# An antibody Fv against a sigma-70-like protein

An arginine on one helix of the target, a sigma-70-like protein from Micromonosporaceae, meets two glutamates of the starting antibody Fv. Every structure here, and every gain, loss or tie, is a computational estimate rather than a measurement.

Target: MLTRHAGPSTVGETQRPPMEIMLRSLPAEHREVIVATYFRGRTTREAAQVLGLAPATVNALLYQAMRGLNRMVATYRRPV

Starting Fv: VH: QVQLQESGPGLVAPSQSLSITCTVSGFELEEARLNWVRQPPGKGLEWLGMIDVFGDKTYNSALKSRLSISKDNSKSQVFLKMNSLHTDDTARYYCARQQGRYLAYWGQGTTVTVSS VL: DIVLTQSPASLSASVGETVTITCRASGNIDNRLAWYQQKQGKSPQLLVYYAKNLADGVPSRFSGSGSGTQYSLKINSLQPDDFGSYYCQHSSSSLITFGGGTKLEIK

Predicted complex (target, then binder):
Amino acid sequence: MLTRHAGPSTVGETQRPPMEIMLRSLPAEHREVIVATYFRGRTTREAAQVLGLAPATVNALLYQAMRGLNRMVATYRRPV
Amino acid sequence: QVQLQESGPGLVAPSQSLSITCTVSGFELEEARLNWVRQPPGKGLEWLGMIDVFGDKTYNSALKSRLSISKDNSKSQVFLKMNSLHTDDTARYYCARQQGRYLAYWGQGTTVTVSS
Amino acid sequence: DIVLTQSPASLSASVGETVTITCRASGNIDNRLAWYQQKQGKSPQLLVYYAKNLADGVPSRFSGSGSGTQYSLKINSLQPDDFGSYYCQHSSSSLITFGGGTKLEIK
Repeated sequence: MLTRHAGPSTVGETQRPPMEIMLRSLPAEHREVIVATYFRGRTTREAAQVLGLAPATVNALLYQAMRGLNRMVATYRRPV
Repeated sequence: QVQLQESGPGLVAPSQSLSITCTVSGFELEEARLNWVRQPPGKGLEWLGMIDVFGDKTYNSALKSRLSISKDNSKSQVFLKMNSLHTDDTARYYCARQQGRYLAYWGQGTTVTVSS
Repeated sequence: DIVLTQSPASLSASVGETVTITCRASGNIDNRLAWYQQKQGKSPQLLVYYAKNLADGVPSRFSGSGSGTQYSLKINSLQPDDFGSYYCQHSSSSLITFGGGTKLEIK
């Protein structure tokens, strides 16, 4: 049985960005670091200051967030 | 400077609803996770819930059916509503900003007394 | 959900003594534990995060330790300003749990 595009991977693309759906599926602390970096255009060091975290912690959280996002992209591209 | 200030009704009758406002300054609310915590007189801290940067909420499972958290980023305000109050809901209510896994900044709290 | 059990519930000690407060988790929390100090009539203040790291401005006579399910807060050479209540706290990615607290009183 083939996986299809008719599944959840198409939900939300018409009414909200696919990125929003994926971000809402992450743990809250992963979303926080993505907002502080990508959405606000900050370096890791600047985001660490704003968030009250060590720069290494911000890097680890971003890595974990990106792994989560990559898994969601791979899942949405599978035939359902 | 990061500041949080709670404002609530003081005295509320049982079976009514509680509404508390947390007004924040010194940071962008849309970039922060905000938590509500309460403390009954002479007792410990009890976490009530959190609202994240996208407005998604997580609640204490024991209280979930009675709690509602919301926010208005443009006003820098977070709101707590609790329905069907009991005298056991008498407490000091705090809002707190989360940094990482910990509550780094706290408001002074507001006391709510639930009494006939 | 993780349950945190603090002991003792209350403790009396003199200025200059060293005290230890413990926090036991119902499951492994991998050092995701904080300690808070609450002085009478005040809001809690973060003392220790990630089990062992002192928050900014916290004197070095405070120290956190532990791993797995067992954690401790040690206060060396107690000062008058150290009396109050202490709480441990765990956070998963979305849930926060507090211990029952320890009241530290001057003898």

HC and LC mark the antibody's heavy and light chains, each numbered sequentially; unmarked residues in the text belong to the target. The parent sequence is the best design so far.

## Threonine in place of HC Glu30

HC Glu30, in CDR-H1, packs against Arg40 and forms a salt bridge with it. Where does this variant stand relative to the parent sequence?

Prediction: Behind it. No reliable pose emerges, so the lost charge pair is only a possible cause.

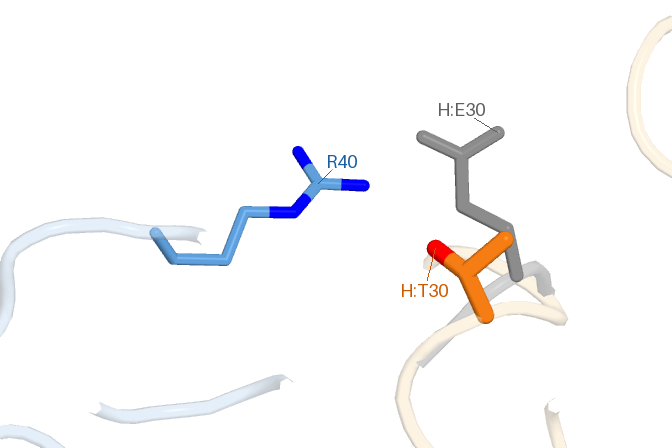
HC Thr30 overlaid on the earlier pose near Arg40, with old side chain gray, new orange and target residues blue. Dashes in these pictures mark polar contacts in a single prediction; the discussion ignores those that don't recur across predictions.

## Leucine in place of HC Val53 and Phe54, methionine in place of HC Gly100, arginine in place of HC Tyr102

In CDR-H2, HC Val53 contacts Arg31 and Val35, and HC Phe54 contacts Leu23, Arg24, Arg31 and Phe39. In CDR-H3, HC Gly100 grazes Glu32 and Leu53, while HC Tyr102 has no stable partner. Do these substitutions strengthen binding?

Prediction: Yes, and all four are kept. HC Leu53 adds Glu32, HC Leu54 gives up Phe39, HC Met100 packs against Glu29 and Leu53, and HC Arg102 hydrogen-bonds to the Gly52 backbone. Methionine plausibly fills space that glycine leaves empty, though its contribution is not isolated.

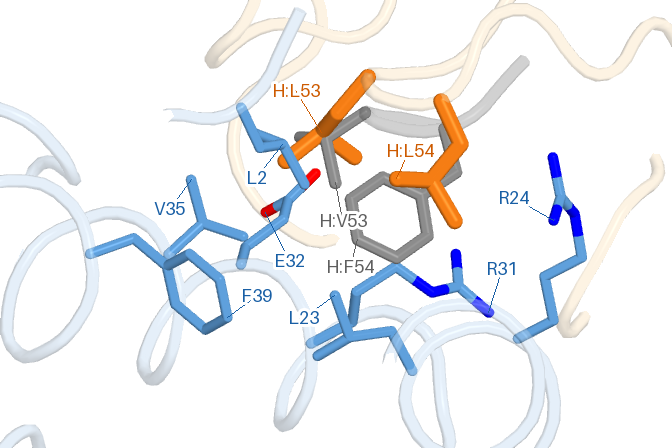
HC Leu53 and Leu54 near Leu23, Arg24, Arg31 and Val35.

## Arginine in place of HC Glu31, glutamate in place of HC Leu54, lysine in place of HC Arg97, histidine in place of HC Arg102

HC Glu31 pairs with Arg40 and Arg42, and HC Leu54 rests on Leu23, Arg24 and Arg31. HC Arg97 and Arg102 bond to the backbone of Val50 and Gly52, respectively. True or false: this variant binds more strongly.

Prediction: False; binding is much weaker, with no dependable pose. Likely liabilities are a positive charge facing two arginines and a carboxylate beside nonpolar Leu23.

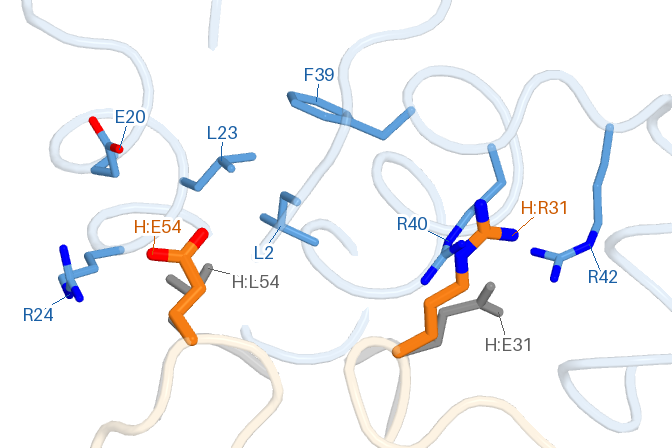
HC Arg31 and Glu54 overlaid on the earlier pose near Leu23, Arg40 and Arg42.

## Aspartate in place of HC Glu31, tyrosine in place of HC Asp52, arginine in place of HC Gln99, histidine in place of HC Arg102

HC Glu31 and Asp52 form salt bridges, the first with Arg40 and Arg42, the second with Arg31. HC Gln99 and Arg102 bond to the backbone of Val50 and Gly52. Is this an upgrade?

Prediction: No, a steep downgrade, and the pose is uncertain. Aspartate keeps the charge but may lack reach, and tyrosine may crowd Arg31.

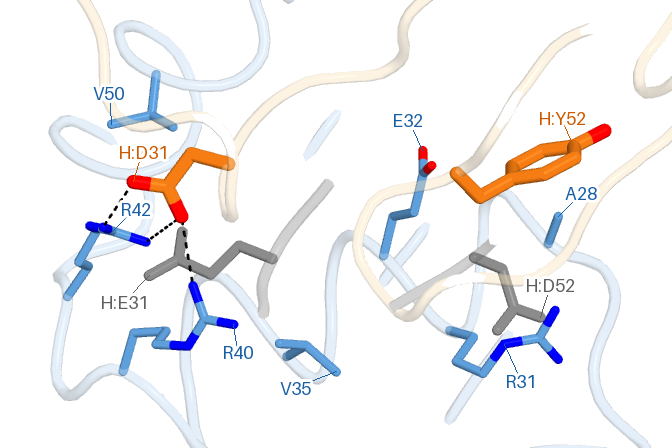
HC Asp31 and Tyr52 with Arg31, Arg40 and Arg42.

## Lysine in place of HC Arg102

HC Arg102 hydrogen-bonds to the Gly52 backbone. How does lysine compare?

Prediction: Level with the parent sequence, which stays. Lysine only brushes Leu51 and Gly52, suggesting that the hydrogen bond is worth little alone.

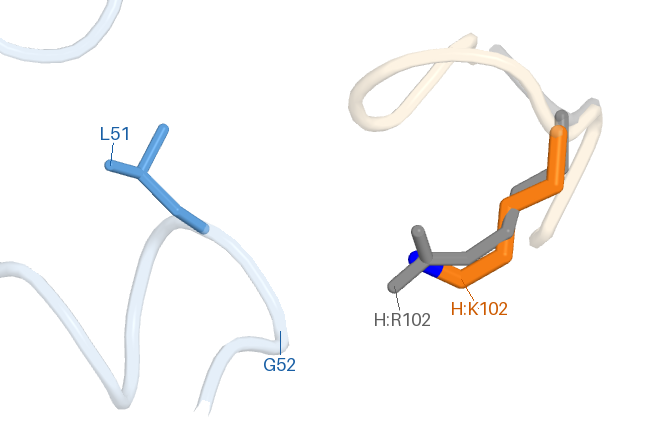
HC Lys102 beside Leu51 and Gly52.

## Asparagine in place of HC Gln99 and Arg101, tyrosine in place of HC Arg102

HC Arg101 forms a salt bridge with Glu29, while HC Gln99 and Arg102 bond to the backbone of Val50 and Gly52. Does this variant tighten the hold?

Prediction: No, binding weakens. HC Asn99 bonds to the Leu51 backbone, but HC Tyr102 only skims Gly52 and Leu53, and HC Asn101 finds no lasting partner. Losing touch with Glu29 may be the main cost.

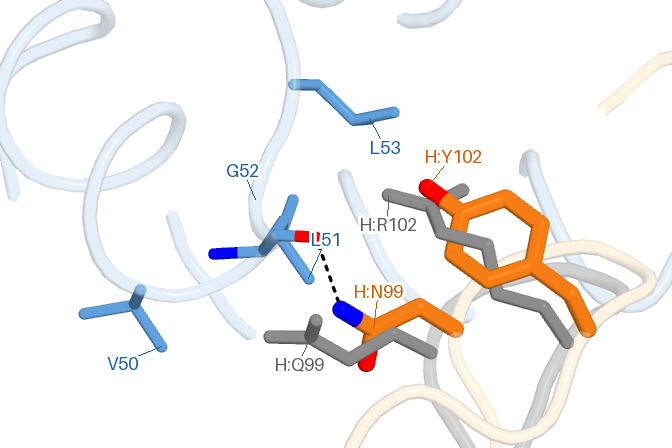
HC Asn99 and Tyr102 along Val50 to Leu53.

## Tyrosine in place of HC Glu28, serine in place of HC Glu31, glutamate in place of HC Met100

HC Glu28 grazes Arg40, HC Glu31 pairs with Arg40 and Arg42, and HC Met100 lies against Glu29 and Leu53. True or false: binding improves.

Prediction: False; it drops sharply, and no pose is trustworthy. Two acids leave the arginine patch while another arrives beside Glu29, a probable charge mismatch at both sites.

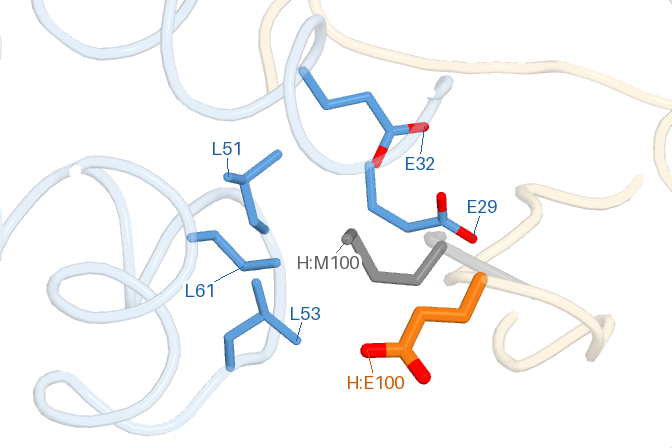
HC Glu100 with Glu29, Glu32, Leu51 and Leu53.

## Threonine in place of HC Glu30, on the current parent sequence

HC Glu30 still forms its salt bridge with Arg40. Is threonine an upgrade here?

Prediction: Yes, and it is kept. Threonine hydrogen-bonds to Arg40; elsewhere, HC Arg33 gains packing on Ala28 and HC Met100 on Leu61. This substitution lost ground before, so its effect seems to depend on the surrounding loops, though the contacts do not explain the reversal.

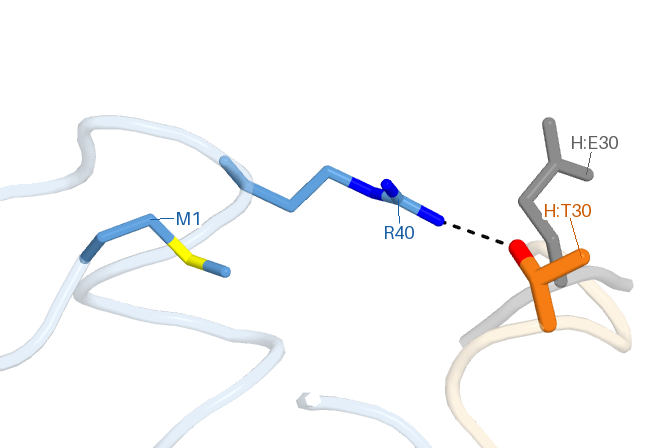
HC Thr30 with Arg40 and Met1.

## Asparagine in place of HC Asp52, histidine in place of HC Arg101, aspartate in place of LC Ser93

HC Asp52 pairs with Arg31 and HC Arg101 with Glu29, while LC Ser93, in CDR-L3, has no regular contact. Where does this variant stand?

Prediction: Ahead, becoming the parent sequence. HC Asn52 barely reaches Arg31, but HC His101 packs against Glu29 and hydrogen-bonds to it. LC Asp93 settles on Pro27 and Ala28, bonding to the latter's backbone. That helix starts here, where exposed backbone amides often welcome a carboxylate. Together, the new contacts apparently outweigh two lost salt bridges.

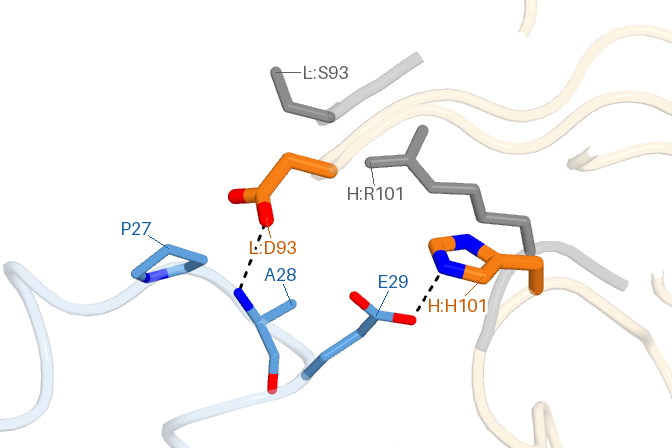
LC Asp93 and HC His101 at Pro27, Ala28 and Glu29.

## Aspartate in place of HC Glu28

HC Glu28 now makes no consistent contact. Does the shorter acid strengthen binding?

Prediction: No, binding stays about the same, and the substitution is set aside. Aspartate packs on Arg40 and forms a salt bridge, which may add little because HC Glu31 already pairs there.

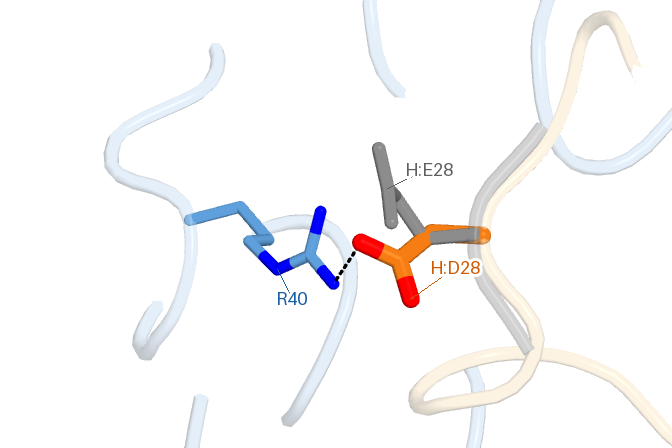
HC Asp28 beside Arg40.

## Aspartate in place of HC Glu28, phenylalanine in place of HC Ala32, serine in place of LC Lys52

None of the three original residues, two in CDR-H1 and one in CDR-L2, holds the target steadily. True or false: this variant binds better.

Prediction: True, and all three carry forward. HC Asp28 pairs with Arg40, HC Phe32 packs on Val50, and LC Ser52 stays out of contact. HC Gln99 and Arg102 gain bonds to the Leu51 backbone, while HC Arg97 loses its bond to Val50. Since aspartate alone is neutral, the ring's nonpolar packing is a plausible, unproven source of the gain.

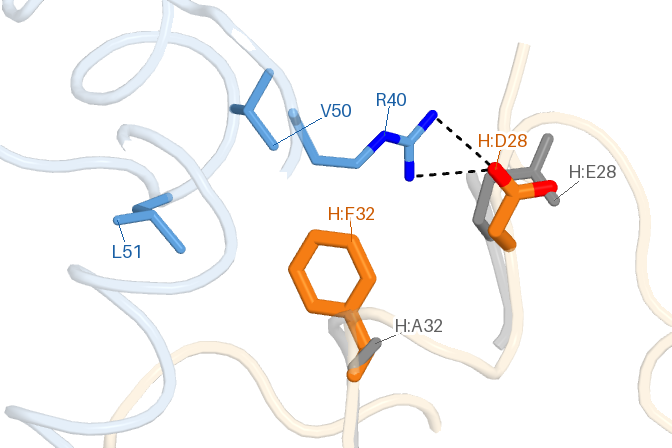
HC Phe32 and Asp28 with Arg40, Val50 and Leu51.

## Leucine in place of HC Asp28, isoleucine in place of HC Leu54, asparagine in place of HC Asp56, histidine in place of HC Arg97

HC Asp28 pairs with Arg40 and HC Asp56 with Arg24. HC Leu54 covers Leu23, Arg24 and Arg31, and HC Arg97 grazes Val50. Is this an upgrade?

Prediction: No, a major downgrade. The antibody adopts another pose, with HC Ile54 against Gln49, HC Asn56 just reaching it, and the other two unengaged. Removing two salt bridges may unseat the original arrangement.

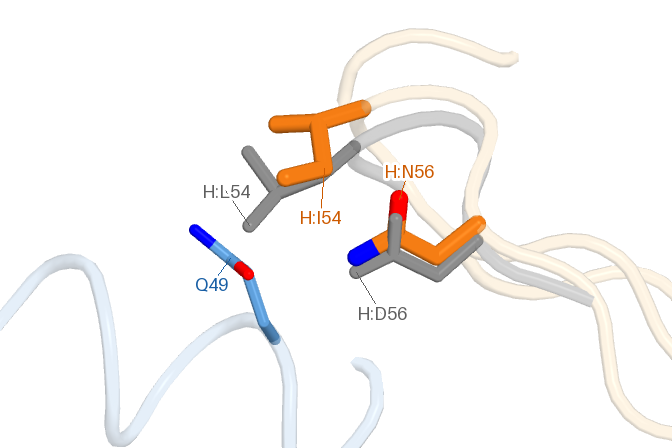
HC Ile54 and Asn56 near Gln49, with the old binder overlaid on the new pose.

## Serine in place of LC Leu95

LC Leu95, in CDR-L3, has no stable target contact. How does serine compare?

Prediction: Level, so the parent sequence stays. Serine makes no lasting contact either, which probably explains the tie.

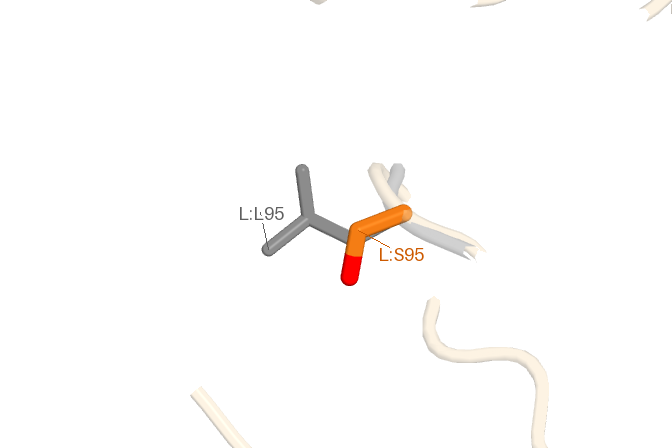
LC Ser95, with no target residue close enough to draw.

## Serine in place of HC Thr58 and LC Leu95, asparagine in place of LC Asp30

These positions in CDR-H2, CDR-L3 and CDR-L1 do not engage the target. Do the substitutions strengthen binding?

Prediction: No, it is essentially unchanged, presumably because the replacements also stay off the interface. None is kept.

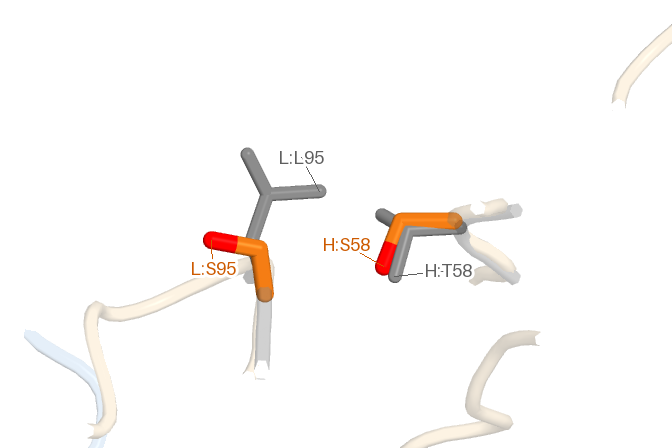
HC Ser58 and LC Ser95, with no target residue close enough to draw.

## Phenylalanine in place of HC Arg33, arginine in place of HC Asp56, isoleucine in place of LC Tyr49

HC Arg33 pairs with Glu32 and HC Asp56 with Arg24, while framework residue LC Tyr49 brushes Gly52. True or false: binding improves.

Prediction: False; it is far weaker, with no credible pose. Glu32 would lose its partner and Arg24 would face a like charge, either of which could be costly.

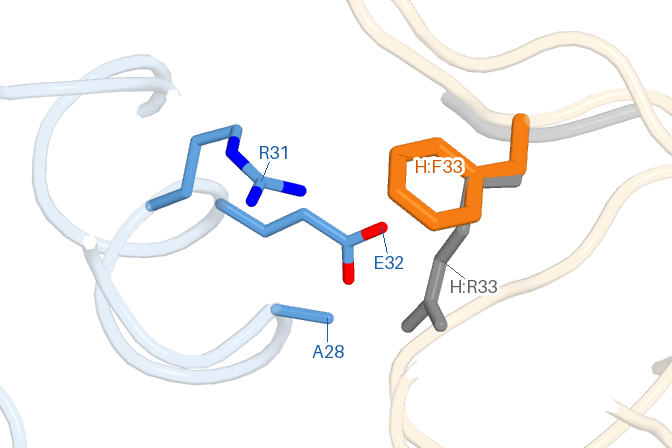
HC Phe33 overlaid on the earlier pose near Ala28, Arg31 and Glu32.

## What the target wants

The best design is the variant that introduces HC Asp28, HC Phe32 and LC Ser52. It has a confidently modelled interface and is predicted to bind far better than the starting Fv.

Final Fv: VH: QVQLQESGPGLVAPSQSLSITCTVSGFDLTEFRLNWVRQPPGKGLEWLGMINLLGDKTYNSALKSRLSISKDNSKSQVFLKMNSLHTDDTARYYCARQQMHRLAYWGQGTTVTVSS VL: DIVLTQSPASLSASVGETVTITCRASGNIDNRLAWYQQKQGKSPQLLVYYASNLADGVPSRFSGSGSGTQYSLKINSLQPDDFGSYYCQHSSDSLITFGGGTKLEIK

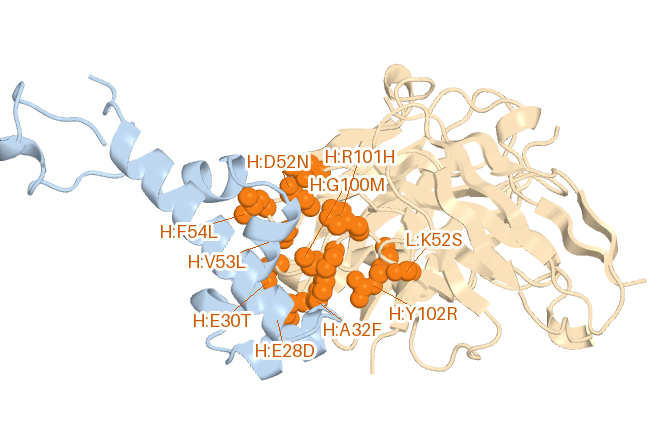
The final complex, target pale blue and binder pale orange, with changed side chains as orange spheres.

The predictions favor matched charges: HC Glu31 facing Arg40 and Arg42, HC Asp56 facing Arg24, and HC Arg33 facing Glu32. Glu29 takes polar partners in HC His101, LC Arg32 and LC Tyr50.

They also favor nonpolar packing, with HC Leu53 and Leu54 over Leu23, Arg24, Arg31 and Val35, HC Phe32 on Val50, and HC Met100 against Leu51 and Leu53. Target backbone offers further hydrogen bonds, at Ala28 for LC Asp93 and at Leu51 and Gly52 for HC Gln99 and Arg102.

Avoid placing like charges together or replacing HC Glu31 or Asp56. Every variant that does so is predicted to be far worse, although each carries other substitutions too. An extra salt bridge to Arg40 alone, or changes confined to positions off the interface, bring no computed gain.